User: The target is a STAS/SEC14 domain-containing protein from Gammaproteobacteria.

Target sequence: MPFEYSIRYEEPLIRVKVTGSPDYLSTDRLWRDIVAACQKHDCLTVLGESNTEKWTHEDAYDHAPIFEAAGMSSRYRVAWVEANATARETIKLAETVVNNRDVVTGRIFSSLAEAKRWLAEESA

Starting binder: SNSNLGGGMAAFFLAMQIARVLMRAAERADDPEVLRASYERILELMRRQGFNSKAFTYEDFLELVRKVEELRRANQ

Modelled complex:
Amino acid sequence: MPFEYSIRYEEPLIRVKVTGSPDYLSTDRLWRDIVAACQKHDCLTVLGESNTEKWTHEDAYDHAPIFEAAGMSSRYRVAWVEANATARETIKLAETVVNNRDVVTGRIFSSLAEAKRWLAEESA
Amino acid sequence: SNSNLGGGMAAFFLAMQIARVLMRAAERADDPEVLRASYERILELMRRQGFNSKAFTYEDFLELVRKVEELRRANQ
Repeated sequence: MPFEYSIRYEEPLIRVKVTGSPDYLSTDRLWRDIVAACQKHDCLTVLGESNTEKWTHEDAYDHAPIFEAAGMSSRYRVAWVEANATARETIKLAETVVNNRDVVTGRIFSSLAEAKRWLAEESA
Repeated sequence: SNSNLGGGMAAFFLAMQIARVLMRAAERADDPEVLRASYERILELMRRQGFNSKAFTYEDFLELVRKVEELRRANQ
């Protein structure tokens, strides 16, 4: 299934939905478009939703250069939700492999309601 | 408190990639060649994205596959 995404400003946040198997180029394009939407609407809050059930392949590529090239920074607040329940639980297991404290607990949510609440709160 | 978005996002997407490999391995967990190839794929994903893979052993991988098998049964 080809990688597709939609980006909409749904005040007060930029809402992103993605489907299909990403690769370097599609991920690079996605984040450039997200940042462009954030700039257009003067918005730094992003709510993303993925469904990895339909992924057919996992290419090995480094995500950090994509975020740097797009201009992502700590000014942006990004909340992400994986829609497939089994995938969501498996991602939690996979996070133990990565052993990166910044990944796991601050940005990824088990429901859209929790993600929206976090995005609405001011971080100290 | 401000979050480091770049580092955290990269690790999250790596975890998503690893999760997909685990789910496919759990579907074919009776095939030792699939299990070995899946483990090596996870190590490759980690190395190519700059993550340390030395602490993640084949035994650790097999335990995760077993846990995913349980999750699949519970959700199916």

Model: All structures and binding effects here are computed predictions, not experimental measurements.

User: Binder loop residue Asn52 has no steady target contact, and Arg72 in helix 3 grazes target Thr86. What would you expect Asn52 to Asp plus Arg72 to Glu to do to binding?

Model: Probably nothing, so the parent sequence stays. Asp52 makes no steady contact and Glu72 still grazes Thr86, suggesting that both are too peripheral for their charge to matter.

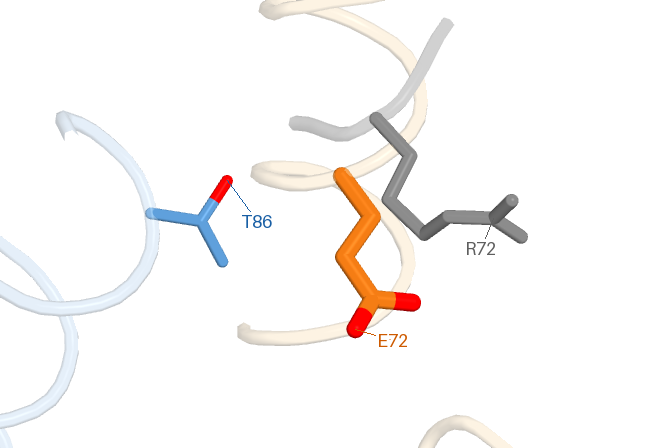
Arg72 to Glu beside target Thr86, with the old side chain gray, the new one orange and target residues blue. Here and below, any dashes link polar atoms that lie close in one sampled model; the text goes by what most predictions agree on, which may be fewer bonds.

User: Gln17 in binder helix 1 rests against target His63. Where does the Gln17 to Leu variant land relative to the parent sequence?

Model: On par in the predictions, and it is not kept. Leucine also rests on His63, so this contact apparently needs no polar side chain.

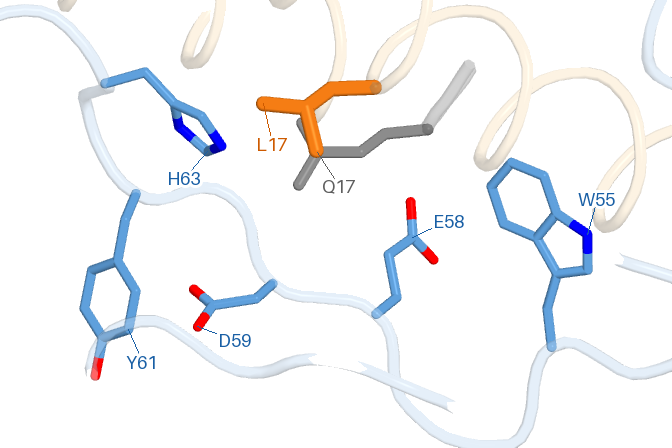
Gln17 to Leu near target Trp55, Tyr61 and His63.

User: In helix 1, Ala19 meets target Thr90 and Ile91, and Arg20 meets target Trp55. Does Ala19 to Val with Arg20 to Trp improve recognition?

Model: No, predicted recognition worsens greatly, and both are dropped. Those contacts persist and Trp20 adds target Pro22, so contacts alone don't explain it. Crowding or the lost charge could be responsible.

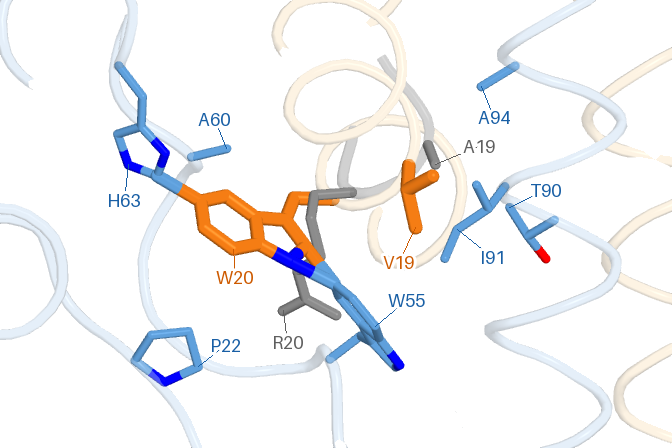
Ala19 to Val and Arg20 to Trp near target Pro22, Trp55, Thr90 and Ile91, with the old binder overlaid on the new pose.

User: Met9 in helix 1 touches target strand residue Val78. How does the Met9 to Val variant compare in affinity?

Model: It is predicted to match the parent sequence closely and is not kept. Val9 meets target Met72, Ser73 and Tyr76, with a backbone hydrogen bond to Thr105, perhaps compensating for leaving Val78.

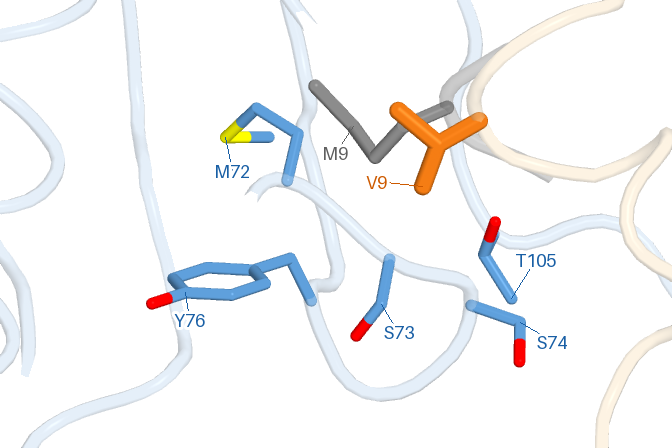
Met9 to Val near target Met72, Ser73, Tyr76 and Thr105, with the old binder overlaid on the new pose.

User: Binder Ala15 lies against target Ala94 and Glu95, and Ala19 against target Thr90 and Ile91, while Leu45 in helix 2 brushes target Ala60. Do Ala15 to Phe, Ala19 to Ile and Leu45 to Met together affect binding at all?

Model: Yes, they sharply weaken predicted binding and are discarded. The binder cannot be placed reliably, so its new contacts are unknown. Enlarging both alanines may keep helix 1 from seating against the target helix.

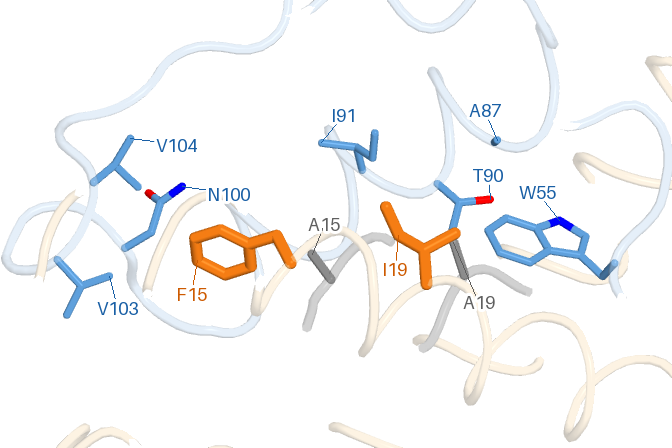
Ala15 to Phe and Ala19 to Ile, shown with target Thr90, Ile91 and Asn100.

User: In helix 1, Leu22 contacts target Thr90, and Met23 contacts target Thr86, Ala87 and Thr90. What should Leu22 to Arg plus Met23 to Arg do to binding?

Model: Probably weaken it severely, so the parent sequence stays. No reliable bound arrangement emerges. Burying long, charged side chains in place of hydrophobic ones is a plausible cost.

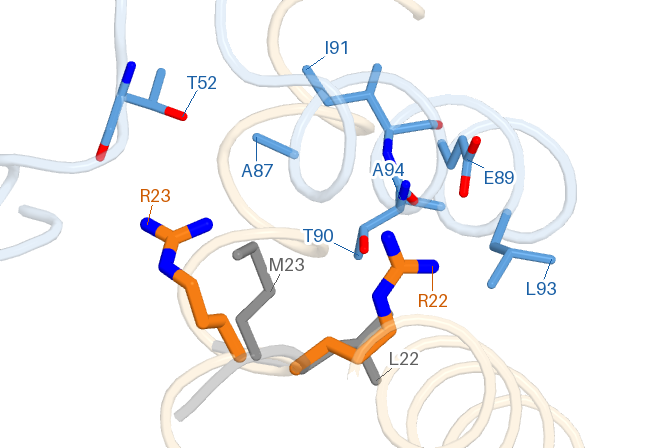
Leu22 to Arg and Met23 to Arg overlaid on the earlier pose, near target Ala87, Thr90 and Leu93.

User: Asn75 in helix 3 hydrogen-bonds to target Thr86. Where does the Asn75 to Tyr variant land?

Model: Above the parent sequence in predicted binding, and it takes over that role. Tyr75 leans on target Ala85, while binder Gln17 gains a hydrogen bond to the backbone of target Tyr61. Either the ring's packing or that distant adjustment may help.

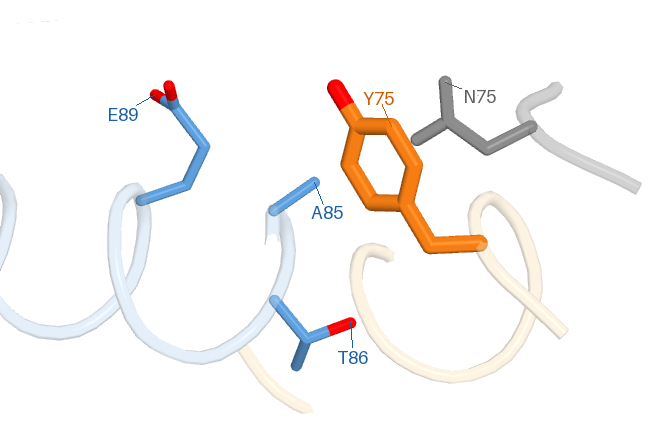
Asn75 to Tyr beside target Ala85, Thr86 and Glu89.

User: In helix 1, Leu14 touches target Val98, and Ala15 touches target Ala94 and Glu95. Does Leu14 to Phe with Ala15 to Tyr improve recognition?

Model: No, modelled recognition is far worse, and neither is kept. Tyr15 adds target Val98, which Phe14 now only skims, and binder Met9 loses its contacts with target Thr105. The rings may displace the helix.

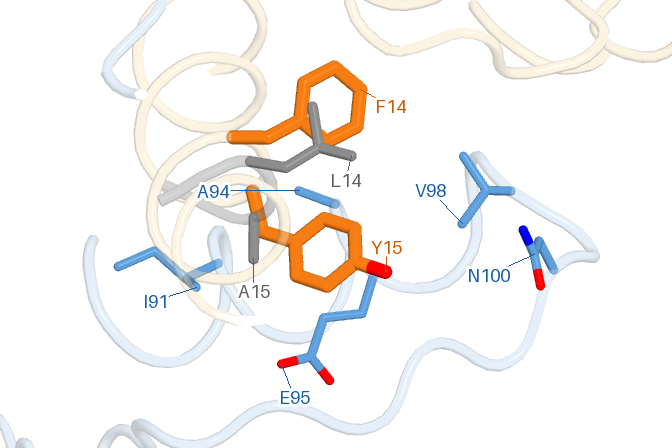
Leu14 to Phe and Ala15 to Tyr near target Ala94, Glu95 and Val98.

User: Binder Leu45 now rests on target Asp62. How does the Leu45 to Val variant compare in affinity?

Model: Its predicted affinity is close to that of the parent sequence, which stays. The shorter valine has no steady target contact, suggesting that this packing is dispensable.

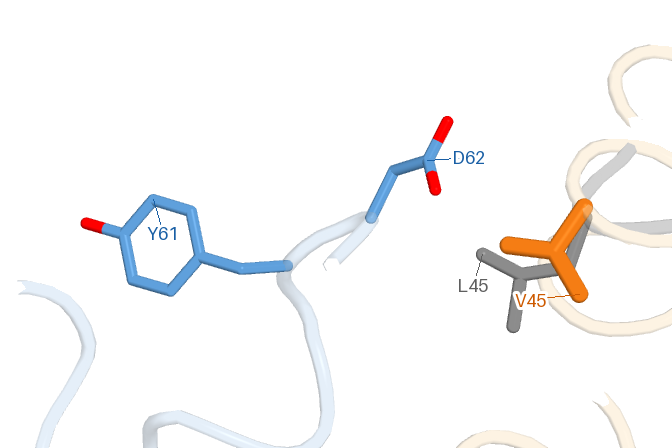
Leu45 to Val near target Tyr61 and Asp62.

User: In helix 1, Phe13 contacts target Trp31 and Phe67, and Val21 grazes target Ala60. Binder loop residue Phe51 meets target Val98. Do Phe13 to Trp, Val21 to Thr and Phe51 to Ser together change binding?

Model: Yes, they weaken it in the model and are dropped. Trp13 adds target Thr27 and His63, Thr21 has no steady contact, and Ser51 scarcely reaches Val98. Lost hydrophobic cover or crowding by tryptophan could contribute.

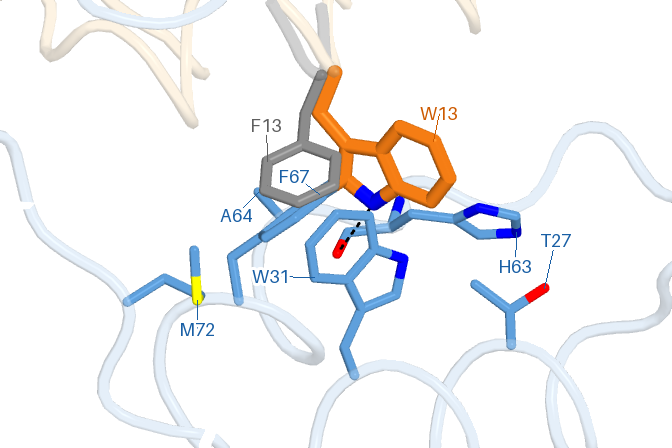
Phe13 to Trp among target Thr27, Trp31, His63 and Phe67.

User: Binder loop residue Phe56 contacts target Val97, and Val68 in helix 3 contacts target Thr90. What would you expect from Phe56 to Tyr plus Val68 to Ala?

Model: Probably weaker binding, so neither is kept. Tyr56 holds Val97, but Ala68 leaves Thr90 and only brushes target Leu93. Binder Arg48 also loses a salt bridge to target Asp62. Looser packing may matter, as may burying tyrosine's hydroxyl.

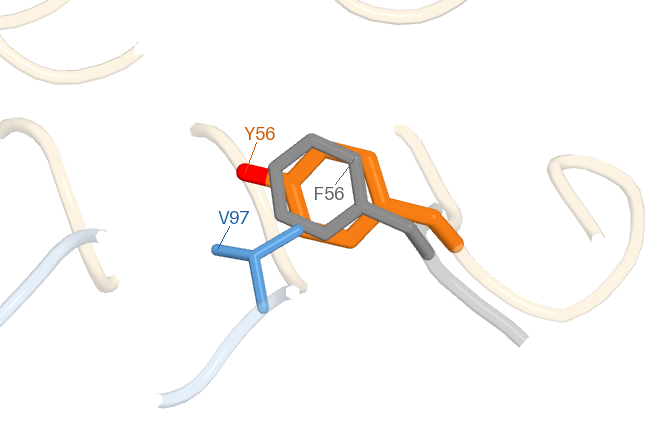
Phe56 to Tyr beside target Val97.

User: Binder loop residue Gly6 skims target Ser73 and Ser74, and Arg41 in helix 2 hydrogen-bonds to the backbone of target Ala60. Where does Gly6 to Gln with Arg41 to Tyr land?

Model: Level with the parent sequence in predicted binding, so nothing carries forward. Gln6 grazes Ser74 and Tyr41 keeps the hydrogen bond, which may explain the similarity.

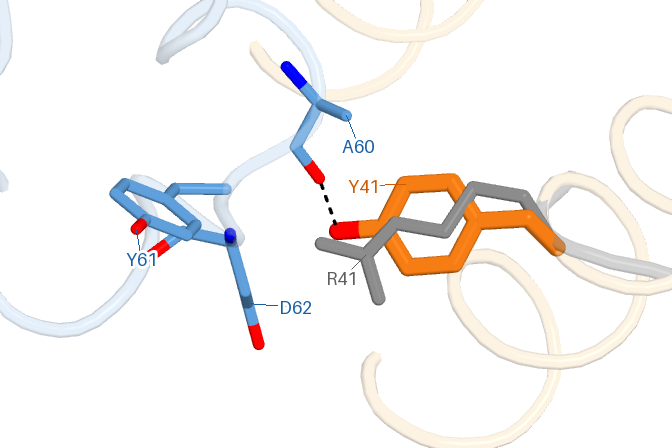
Arg41 to Tyr near target Ala60, Tyr61 and Asp62.

User: Met16 in helix 1 touches target Ile91. Gln49 in helix 2 hydrogen-bonds to target Asp62 and touches target Ala64. Does Met16 to Phe with Gln49 to Asn improve recognition?

Model: Yes, predicted recognition improves, and this becomes the parent sequence. Phe16 reaches target Trp80 as well as Ile91, while Asn49 keeps only the Asp62 bond. Aromatic packing is a plausible reason, though neither mutation is tested alone.

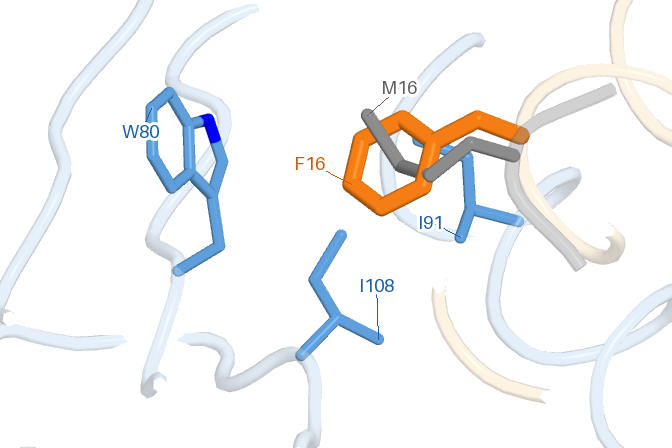
Met16 to Phe among target Trp80, Ile91 and Ile108.

User: Binder loop residue Asp30 has no steady target contact. How does the Asp30 to Ser variant compare?

Model: Its computed affinity matches the parent sequence, which stays. Ser30 likewise has no steady partner, so the target probably senses little difference.

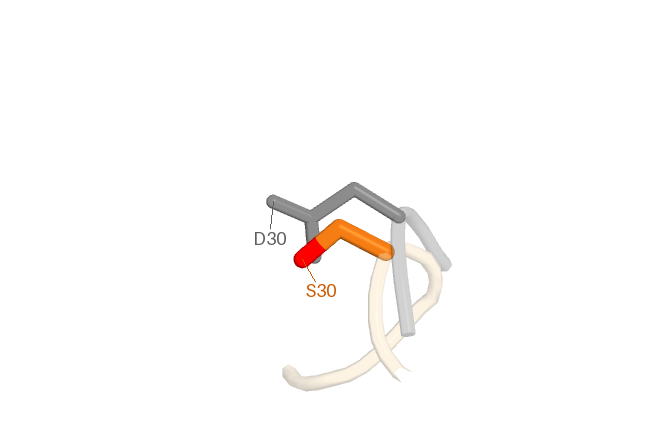
Asp30 to Ser, with no target residue close enough to draw.

User: Binder Val21 grazes target Ala60, Lys54 in a binder loop has no steady contact, and Tyr75 rests on target Ala85. Do Val21 to Ile, Lys54 to Glu and Tyr75 to Asn together do anything?

Model: Not really; they are predicted to be neutral and are not kept. Ile21 and Glu54 lack steady contacts, while Asn75 regains its hydrogen bond to target Thr86, possibly offsetting the lost ring in this setting.

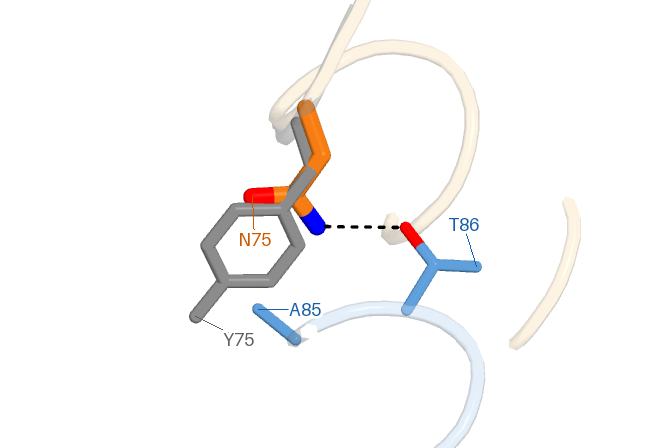
Tyr75 to Asn beside target Ala85 and Thr86.

User: Binder Ala15 still faces target Ala94 and Glu95. What should Ala15 to Ile do to binding?

Model: Probably nothing, and alanine stays. Ile15 adds target Val98 and Ile108, but binder Met9 loses target Met72 and Tyr76, so gains and losses may cancel. This position can apparently accept some extra bulk.

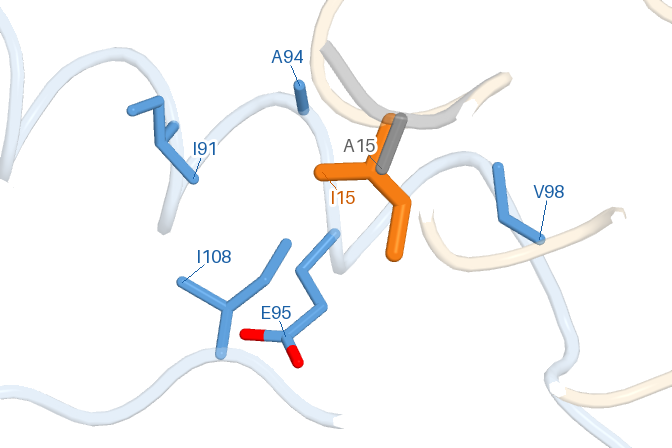
Ala15 to Ile among target Ala94, Glu95, Val98 and Ile108.

User: In helix 2, Val34 has no steady target contact and Arg41 bonds to the backbone of target Ala60. Binder Tyr75 touches target Ala85. Where does the variant with Val34 to Phe, Arg41 to Leu and Tyr75 to Asn land?

Model: Above the parent sequence in the predictions, so all three carry forward. Phe34 and Leu41 lack steady target contacts, while Asn75 and the backbone of binder Leu71 hydrogen-bond to target Thr86. Since restoring Asn75 also appears in a neutral variant, the helix 2 mutations may help, perhaps through the binder's own packing.

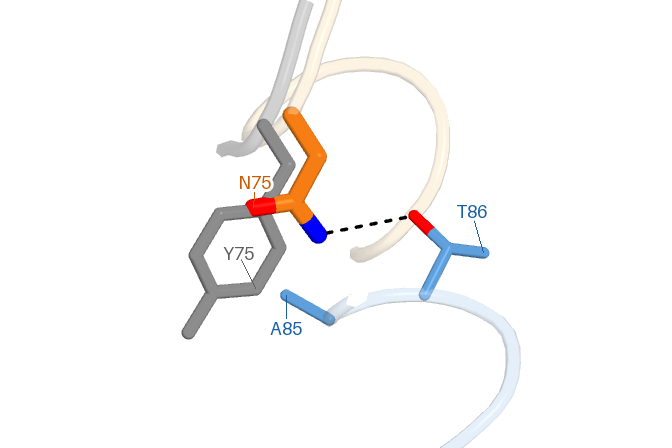
Tyr75 to Asn near target Ala85 and Thr86.

User: Glu40 in helix 2 makes no steady target contact. Does Glu40 to Asp improve recognition?

Model: No, predicted recognition is unaffected, and Glu40 stays. Aspartate keeps the charge and also lacks a steady contact, so it probably changes little.

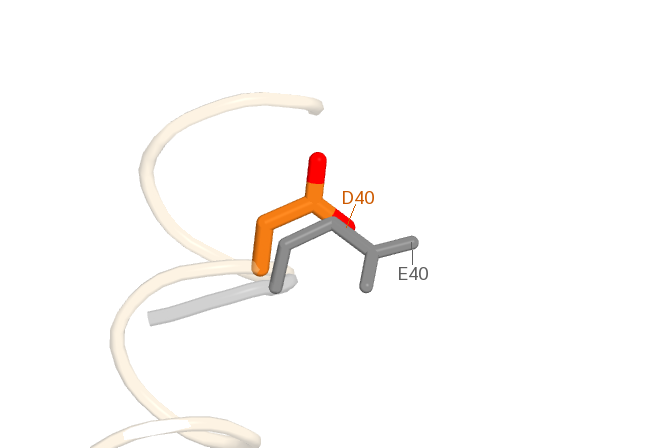
Glu40 to Asp, with no target residue near enough to show.

User: Which design is best overall, and what does this target want?

Model: The best carries Met16 to Phe, Val34 to Phe, Arg41 to Leu and Gln49 to Asn. It is predicted to bind far better than the start, with a confidently modelled interface.

Final binder: SNSNLGGGMAAFFLAFQIARVLMRAAERADDPEFLRASYELILELMRRNGFNSKAFTYEDFLELVRKVEELRRANQ

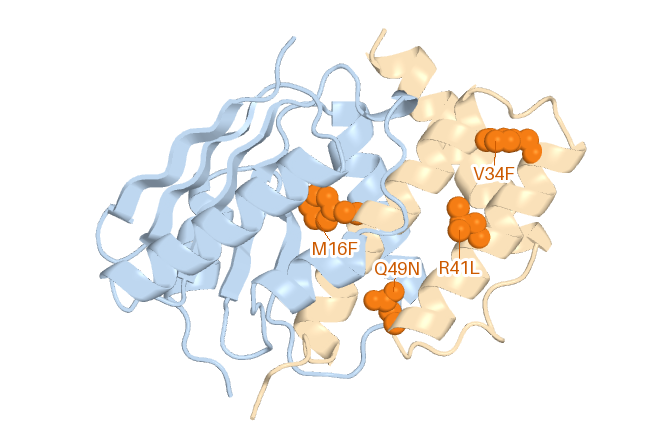
The final complex, with the target pale blue, the binder pale orange and side chains that differ from the start as orange spheres.

The predictions favor a largely hydrophobic face on binder helix 1. Its aromatic residues meet the target's own: Phe12 and Phe16 lie against target Trp80, and Phe13 against target Trp31 and Phe67. Binder Leu14, Ala15, Ile18, Ala19, Leu22 and Met23 follow the target helix from Thr86 to Val98, which nonpolar binder residues Met46, Phe51, Phe56, Leu64 and Val68 also cover.

Hydrogen bonds complete the modelled interface, from binder Gln17 to the backbone of target Tyr61 and from binder Asn75 to target Thr86, although leucine at 17 and tyrosine at 75 also serve in earlier variants.

The predictions favor alanine or isoleucine at binder position 15, and retaining Ala19 and Arg20. They disfavor variants with aromatics at 15, branched residues at 19, arginines at 22 and 23, or smaller side chains at 51 and 68. Each of those warnings comes from combined mutations, so individual blame remains uncertain.